# Side-chain replacements in an antibody Fv modelled against acyl-CoA thioesterase

The target is an acyl-CoA thioesterase from Bacillales, possibly one domain of it: MENYRFPSDSKIVSTDQVLINDLNNYNTLFGGVLMKKIDNNATLSARRHARVKECVTASTDSVEFLYPITQSDSVCIESYVVYTGEKSMEIFCKVISEDMITAERKIAAVAFLTFV

The starting Fv, with heavy and light chains each numbered sequentially, is: VH: DVQLQESGPSLVKPSQTLSLTCSVTGDSVSSNYWSWIRKFPGNRLEYMGYVNPRGGAAYNPSLKSRISITRDTSKNQYYLDLNSVTTEDTATYYCANYDLEYWGQGTLVTVSA VL: DIVLTQSPATLSVTPGNSVSLSCRASQSVLIFLHWYQQKSHESPRLLIKYASSLESGIPSRFSGSGSGTDFTLSINSVETEDFGMYFCQQDLYSPFTFGGGTKLEIK

Folding the sequences together gives this model.
Amino acid sequence: MENYRFPSDSKIVSTDQVLINDLNNYNTLFGGVLMKKIDNNATLSARRHARVKECVTASTDSVEFLYPITQSDSVCIESYVVYTGEKSMEIFCKVISEDMITAERKIAAVAFLTFV
Amino acid sequence: DVQLQESGPSLVKPSQTLSLTCSVTGDSVSSNYWSWIRKFPGNRLEYMGYVNPRGGAAYNPSLKSRISITRDTSKNQYYLDLNSVTTEDTATYYCANYDLEYWGQGTLVTVSA
Amino acid sequence: DIVLTQSPATLSVTPGNSVSLSCRASQSVLIFLHWYQQKSHESPRLLIKYASSLESGIPSRFSGSGSGTDFTLSINSVETEDFGMYFCQQDLYSPFTFGGGTKLEIK
């Protein structure tokens, strides 16, 4: 059991534009598309930390959606391993939206996931 | 290692513009978000705003009509301009990265007639 | 704006004893609460990020706890170098805000 790995070793950052195909009827990013992006980023953090090919999502422990993400935003996802158990890892994800016109940044969602 | 250092006048008269420079070494101004923070007498801290990697800026709403944060990538510097200052703008001004991990040493600016 | 209320304003302690500093947010900031130390004539120094994550290079006698609205910074066995000001800061909602500070001083 190793709890001394700091977030920078497992930090994964991705940035994407919001595509028209990814928007719902209210012109905000589909929650399912966002969850896919979160899971992909978290998987990379888990693999980097454990240095293995095989890590799978055991659970999505919590997701807080704080602000809608619109076509005028870019989306940045940061993820880190924040806790390690004997055969599991907890991943923290921060979803940041930036309005490309006004430059305002917001935390649009926060998630915790468990990987095995 | 990232280092930040503030520079500018220590005394500014009311109604003038307060202008400060932050010099960055160990990282590029164009590759990160960079912040200004100030500390008033009495230990109250206020986040002022930031400039993004492409030169866009966002500001604390309390300052939005008076504040401008800009950058010069060729000098690896970013700047604070605060217009129409009053004695209430007397504070120690800090530059810092967006996550507030690295701070400059701070520069005291006094606003008085 | 999110108001962060720190208590006590001043805390006197004999070196070797343990202390706890409180920060209360006017609404939930989840885990987006960070702790800084500022000694006289120095810049703020990040101690704890995300309520409980100890920053690299910070002594293990520092620890943080809490989530939502109630947060605590604990210093186990205070050393003389620990005296100074302590601030909490939130960055979940814009604008970012700071607490009013707690002064830790020698008893």
């Amino acid at each position: 059991m190793e709890n001394y790995r700091f977030p920078s070793d497992s930090k994964i950052v991705s940035t994407d534009q919001v595509l028209i195909n990814d928007l719902n009827n209210y012109n905000t990013l589909f929650g399912g598309v966002l969850m896919k992006k979160i899971d992909n980023n978290a998987t990379l953090s888990a693999r980097r930390h454990a240095r293995v090919k095989e890590c799978v999502t055991a659970s999505t422990d919590s997701v807080e959606f704080l602000y809608p993400i619109t076509q005028s935003d870019s989306v940045c996802i940061e993820s880190y391993v924040v806790y390690t158990g004997e055969k599991s890892m907890e991943i923290f994800c921060k979803v940041i939206s930036e309005d490309m016109i006004t430059a305002e940044r917001k935390i649009a969602a926060v998630a915790f996931l468990t990987f095995v | 290692d990232v280092q930040l250092q503030e520079s500018g006048p220590s005394l500014v008269k009311p109604s003038q513009t307060l202008s400060l420079t932050c010099s960055v070494t160990g990282d590029s101004v164009s590759s990160n978000y960079w912040s200004w923070i100030r500390k008033f007498p009495g230990n109250r801290l206020e986040y002022m705003g930031y400039v993004n990697p492409r030169g866009g800026a966002a500001y604390n709403p309390s300052l939005k009509s008076r504040i401008s944060i800009t950058r010069d990538t060729s000098k690896n510097q970013y700047y604070l301009d605060l217009n129409s200052v009053t004695t209430e703008d007397t504070a120690t001004y800090y530059c810092a990265n967006y996550d507030l991990e690295y701070w400059g040493q701070g520069t005291l600016v006094t606003v008085s007639a | 704006d999110i108001v962060l209320t720190q208590s006590p304003a001043t805390l006197s302690v004999t070196p070797g004893n343990s202390v706890s500093l409180s920060c209360r947010a006017s609404q939930s900031v989840l885990i987006f609460l960070h702790w800084y130390q500022q000694k006289s004539h120095e810049s703020p120094r990040l101690l704890i990020k995300y309520a409980s994550s100890l920053e690299s290079g910070i002594p293990s006698r520092f620890s943080g706890s809490g989530s939502g609205t109630d947060f605590t910074l604990s210093i186990n066995s205070v050393e003389t170098e620990d005296f100074g000001m302590y601030f909490c800061q939130q960055d979940l909602y814009s604008p970012f805000t700071f607490g009013g500070g707690t002064k830790l001083e020698i008893k």

All structures and changes in binding described here come from computation, not measurement.

1. The first candidate is heavy Y98F + light S94M. Heavy Tyr98 rests against target Arg105, which light Ser94 only grazes. Introduced into the starting design, the pair is a large setback for predicted binding, and that design remains the parent, meaning the best so far. The candidate cannot be placed reliably. Losing a hydroxyl and adding bulk beside the arginine are both plausible causes.

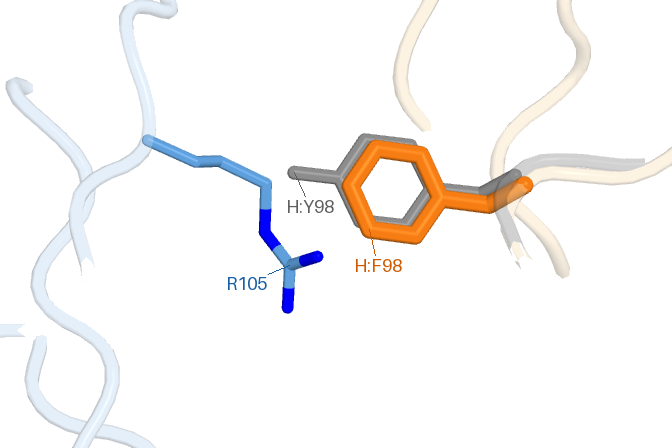
Heavy Y98F near target Arg105, overlaid on the parent's pose, with the old side chain gray, the new one orange and target residues blue. The close-ups each come from a single predicted structure, whose polar contacts are dashed; a bond that most other predictions lack is treated as absent in the text.

2. Heavy N52R + G56W alters Asn52, which hydrogen-bonds to target Glu98, and Gly56, which brushes target Ala103. Built from the parent, this candidate is predicted to be much the weaker binder and is dropped. No dependable pose emerges. Arginine could in principle pair with the glutamate, but two large side chains may overcrowd this loop.

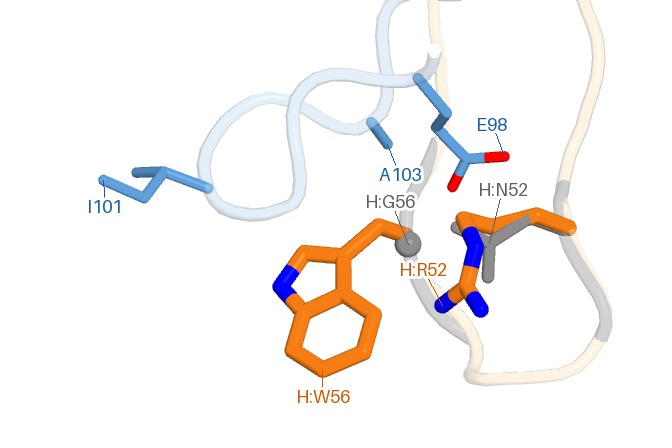
Heavy N52R + G56W on the parent's pose, with target Glu98, Ile101 and Ala103.

3. In heavy Y33R + A57L, the outgoing Tyr33 hydrogen-bonds to target Glu98 and lies against both it and Arg105, while Ala57 skims target Thr102 and Ala103. According to the model, the pair likely diminishes binding severely, so the parent stands. The new contacts are unresolved, but an arginine here would lack the ring and might repel target Arg105.

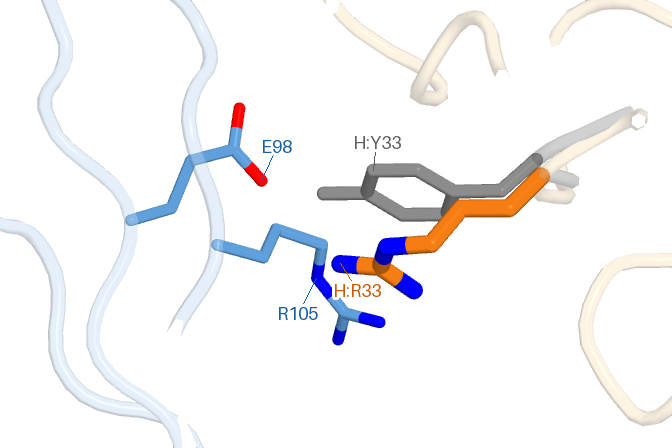
Heavy Y33R on the parent's pose, with target Glu98 and Arg105.

4. Heavy Y33E + light Y50V replaces the same heavy tyrosine together with light Tyr50, which meets target Phe92 and hydrogen-bonds to target Lys94. The computed verdict is a large loss, and neither is kept. The binding mode is uncertain. Since either charge at heavy position 33 accompanies a loss, the neutral ring may suit the target's acidic and basic pair better, although neither test isolates it.

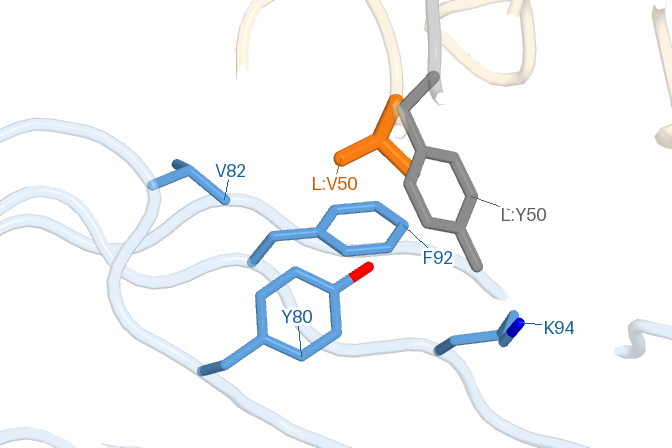
Light Y50V with target Tyr80, Val82, Phe92 and Lys94.

5. Light L30M + I31F changes Leu30, which contacts target Glu64 and Val110, and Ile31, which contacts target Phe92 and Phe112. The pair is predicted to make the Fv bind better, and this candidate becomes the parent. Light Met30 keeps the leucine's partners, while Phe31 keeps the isoleucine's and also reaches target Met1 and Phe6. Light Ser94 gains a hydrogen bond to the backbone of target Arg105. Fuller coverage of an aromatic patch is a likely reason, though the credit belongs to the pair.

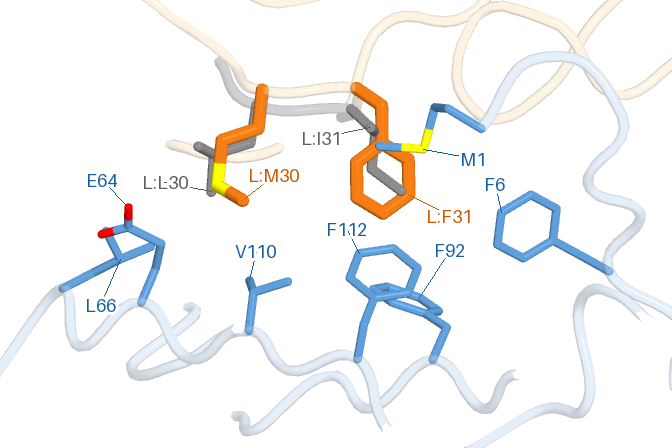
Light L30M + I31F with target Met1, Phe6, Glu64, Phe92, Val110 and Phe112.

6. Light F31Y + S52N adds a hydroxyl to the new ring and replaces Ser52, which touches target Glu2 and hydrogen-bonds to the backbone of target Met1 and Glu2. In the prediction, the candidate underperforms the parent and is set aside. Neither new residue holds a stable contact. Light Met30 reaches target Leu66, but heavy Asp99 now lies near the like charge of target Glu78. The hydroxyl may be unwelcome in the nonpolar patch, or asparagine may fit the target's N-terminus poorly.

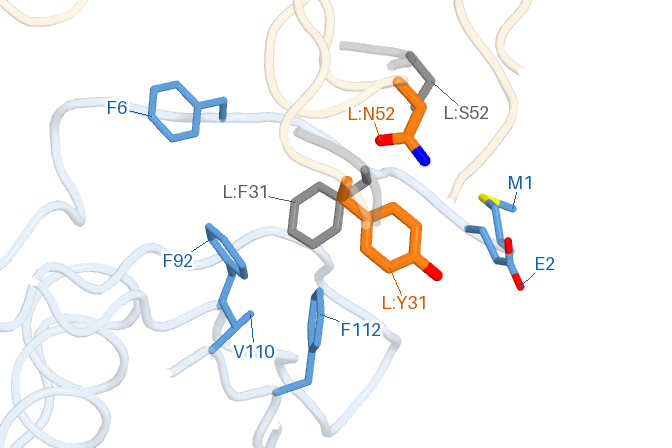
Light F31Y + S52N with target Met1, Glu2, Phe6, Phe92 and Phe112.

7. Heavy Y33R + Y50W replaces two tyrosines that lie against target Arg105. Tyr33 now hydrogen-bonds to both target Glu98 and Arg105, and Tyr50 to the backbone of target Ala103 and Arg105. Introduced into the parent, the pair is a major predicted setback and is discarded. No trustworthy complex results, plausibly because neither replacement reproduces the geometry of a tyrosine hydroxyl.

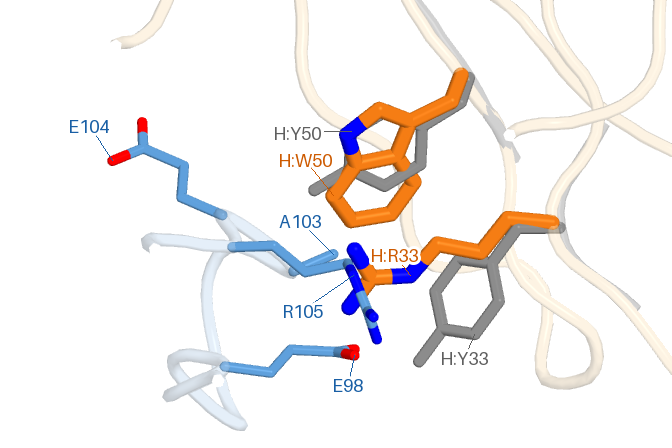
Heavy Y33R + Y50W on the parent's pose, with target Glu98, Ala103, Glu104 and Arg105.

8. Heavy Y98W + light F32W enlarges two rings. Heavy Tyr98 adjoins and now hydrogen-bonds to target Arg105, and light Phe32 sits among target Phe92, Lys94, Ile107 and Val110. This candidate is expected to bind far more weakly than the parent, which is retained. Its placement is doubtful, and one or both sites may be too tight for tryptophan.

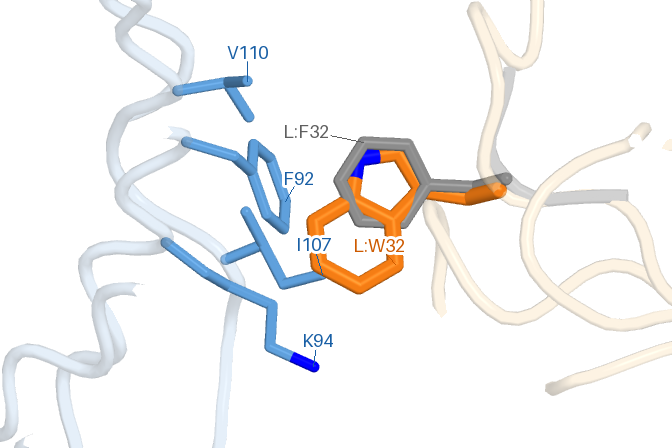
Light F32W on the parent's pose, with target Phe92, Lys94, Ile107 and Val110.

9. Light F31S + Y50F alters Phe31, in the target's aromatic patch, and Tyr50, which contacts target Phe6 and Phe92 and hydrogen-bonds to Lys94. The model suggests that the pair sharply diminishes binding, and it goes no further. No convincing pose is found. Serine presumably leaves the patch uncovered, while phenylalanine cannot hydrogen-bond to the lysine.

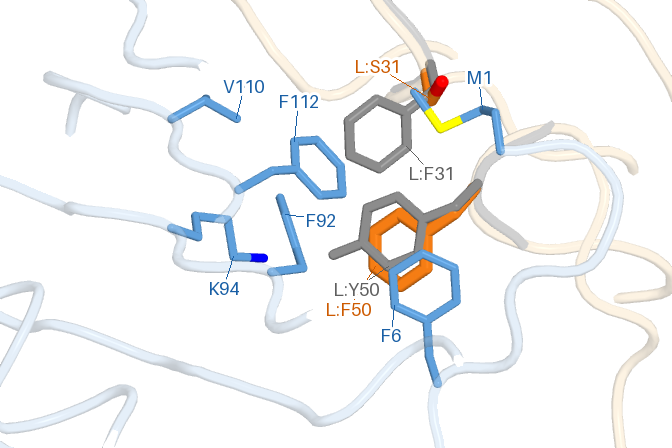
Light F31S + Y50F on the parent's pose, with target Phe6, Phe92, Lys94 and Phe112.

10. Heavy Y98R + light S52N revisits the tyrosine bonded to target Arg105 and the serine bonded to the target's N-terminal backbone. The predicted verdict is a large loss, leaving the parent unchanged. The pose is unresolved. Repulsion between arginines is plausible, but light S52N also appears in the weaker candidate 6 and may share responsibility.

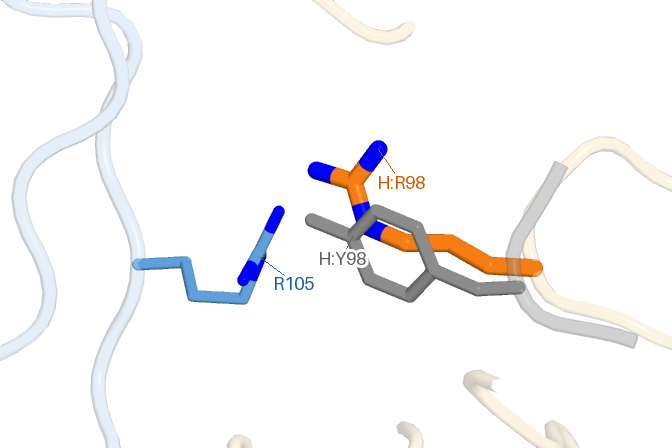
Heavy Y98R on the parent's pose, with target Arg105.

11. Heavy Y50F + light F31A removes the hydroxyl from heavy Tyr50, which bonds to the backbone of target Ala103 and Arg105, and the ring from light Phe31, which covers target Phe92 and Phe112. Together they are predicted to make the Fv bind much worse, and both are dropped. The model settles on no clear arrangement, perhaps because polar and nonpolar anchors are weakened at once.

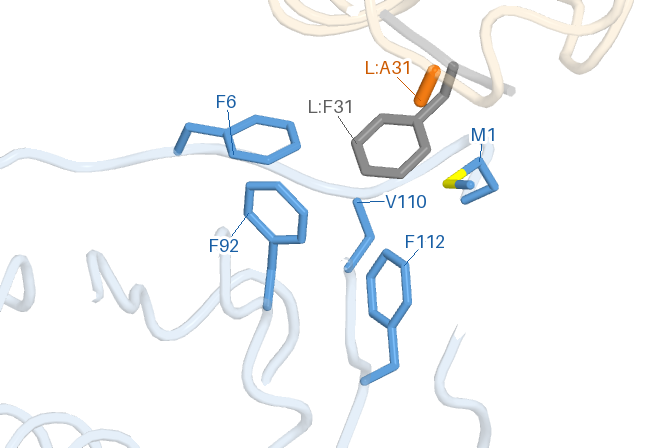
Light F31A on the parent's pose, with target Met1, Phe6, Phe92, Val110 and Phe112.

12. Light S53E + S94D puts acids in place of Ser53, which lies against target Phe6, and Ser94, which hydrogen-bonds to the backbone of target Arg105. In the model, the candidate falls far short of the parent and is rejected. No reliable contacts can be assigned. Both serines meet uncharged groups, which may offer a carboxylate little in return for shedding water.

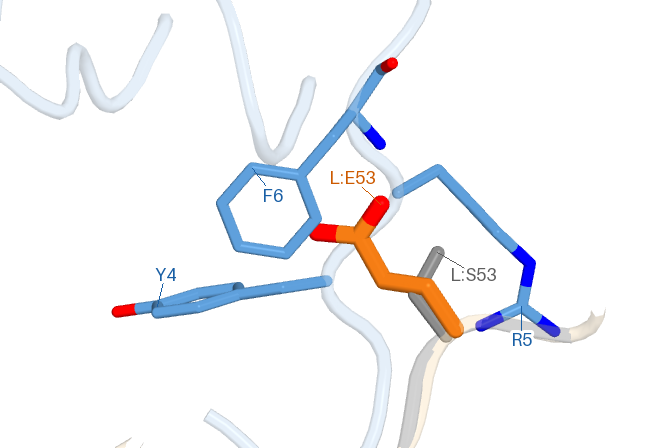
Light S53E on the parent's pose, with target Tyr4, Arg5 and Phe6.

13. Light M30T + S53D shortens Met30, which contacts target Glu64 and Val110, and changes Ser53 beside target Phe6. In this parent, the pair is a severe setback for predicted binding and is not retained. The complex is poorly defined. Threonine may not reach the methionine's partners, and an acid may again be ill suited to the target's ring.

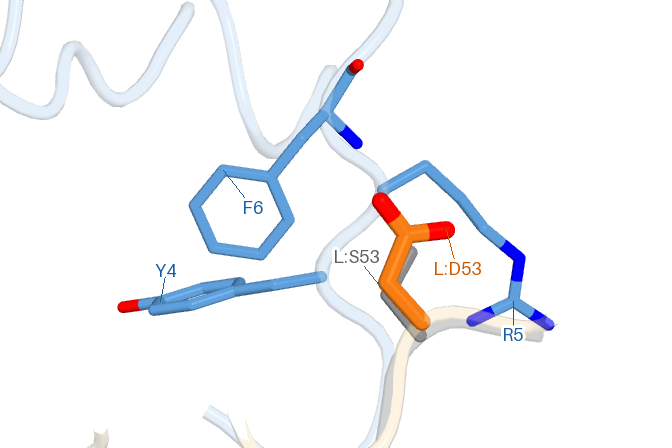
Light S53D on the parent's pose, with target Tyr4, Arg5 and Phe6.

14. Heavy G56L + light S53G adds a side chain at heavy Gly56, which grazes target Ala103, and removes that of light Ser53, next to target Phe6. Built from the parent, this candidate is predicted to be the stronger binder and takes its place. Heavy Leu56 brushes target Met100, Ile101 and Ala103, and light Gly53 brushes target Tyr4 and Phe6. Such faint contacts do not explain the gain, and neither replacement can be credited alone.

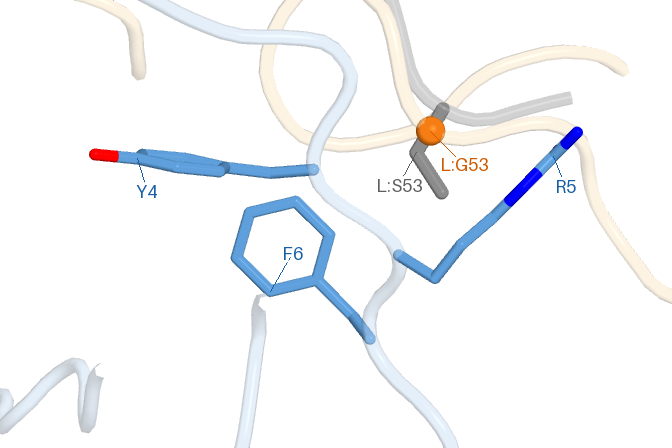
Light S53G with target Tyr4, Arg5 and Phe6.

15. Light K49N + Y50D changes the framework residue Lys49, which lies along target Phe6 and hydrogen-bonds to its backbone, and Tyr50, which contacts target Phe6, Phe92 and Lys94. By the model's account, the pair likely diminishes binding greatly, so the parent stays. Light Asp50 forms a salt bridge with target Lys94 and a hydrogen bond to Tyr80, but Asn49 only skims target Pro7 and Tyr80. Although light Leu54 picks up target Phe6, light Phe31 loses target Phe92 and Val110, and light Tyr93 loses target Tyr67. The new polar bonds apparently cannot repay the lost packing.

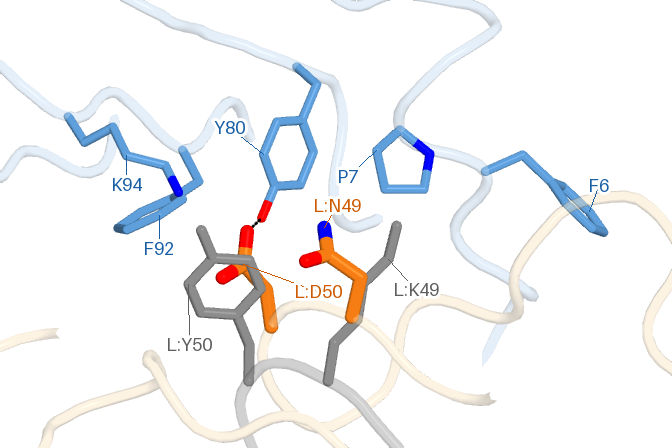
Light K49N + Y50D with target Phe6, Pro7, Tyr80, Phe92 and Lys94.

16. Light G53K + S94Y replaces Gly53, marginally in contact with target Tyr4 and Phe6, and Ser94, bonded to the backbone of target Arg105. The computed verdict is a loss, and the parent is kept. Light Lys53 settles against target Phe6 as light Lys49 loses its packing there, suggesting that one displaces the other. Heavy Leu56 closes on target Ala103, but light Tyr94 merely grazes target Arg105, and the missing hydrogen bond may also count.

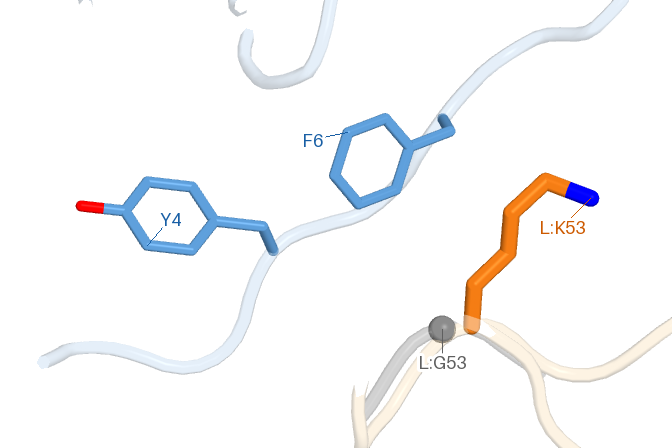
Light G53K with target Tyr4 and Phe6.

The best design is candidate 14, carrying heavy G56L + light L30M + I31F + S53G. It is predicted to bind far better than the starting Fv, with moderate confidence in the modelled interface. Its sequence is: VH: DVQLQESGPSLVKPSQTLSLTCSVTGDSVSSNYWSWIRKFPGNRLEYMGYVNPRGLAAYNPSLKSRISITRDTSKNQYYLDLNSVTTEDTATYYCANYDLEYWGQGTLVTVSA VL: DIVLTQSPATLSVTPGNSVSLSCRASQSVMFFLHWYQQKSHESPRLLIKYASGLESGIPSRFSGSGSGTDFTLSINSVETEDFGMYFCQQDLYSPFTFGGGTKLEIK

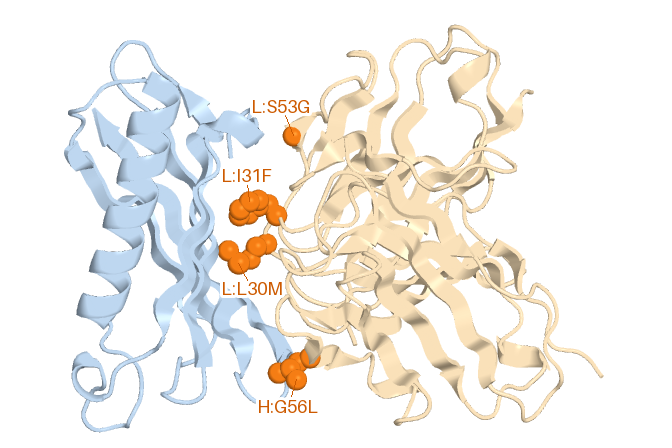
The final complex, with the target pale blue, the Fv pale orange and side chains that differ from the start as orange spheres.

Because every candidate changes two residues, the preferences of single positions are inferred. Against target Glu98, Ala103 and Arg105, the predictions favor neutral hydrogen-bonding side chains: tyrosines at heavy 33, 50 and 98, asparagine at heavy 52 and serine at light 94. Heavy Arg54 adds a bond to the backbone of target Met100, and heavy Asp99 a salt bridge with target Lys11.

Over target Phe92, Val110 and Phe112, they favor nonpolar coverage from light Met30, Phe31 and Phe32, with light Leu92 at target Ile107 and light Tyr93 at target Tyr67. Light Tyr50 supplies both a ring for target Phe6 and Phe92 and a hydroxyl for Lys94, while light Lys49 holds the Phe6 backbone. At the margins, leucine at heavy 56 and glycine at light 53 are favored together.

The predictions disfavor candidates that exchange the interface tyrosines, introduce tryptophan, make light 31 small or polar, or put a charge at light 53. An apparently complementary charge is a poor trade here when it costs an aromatic contact.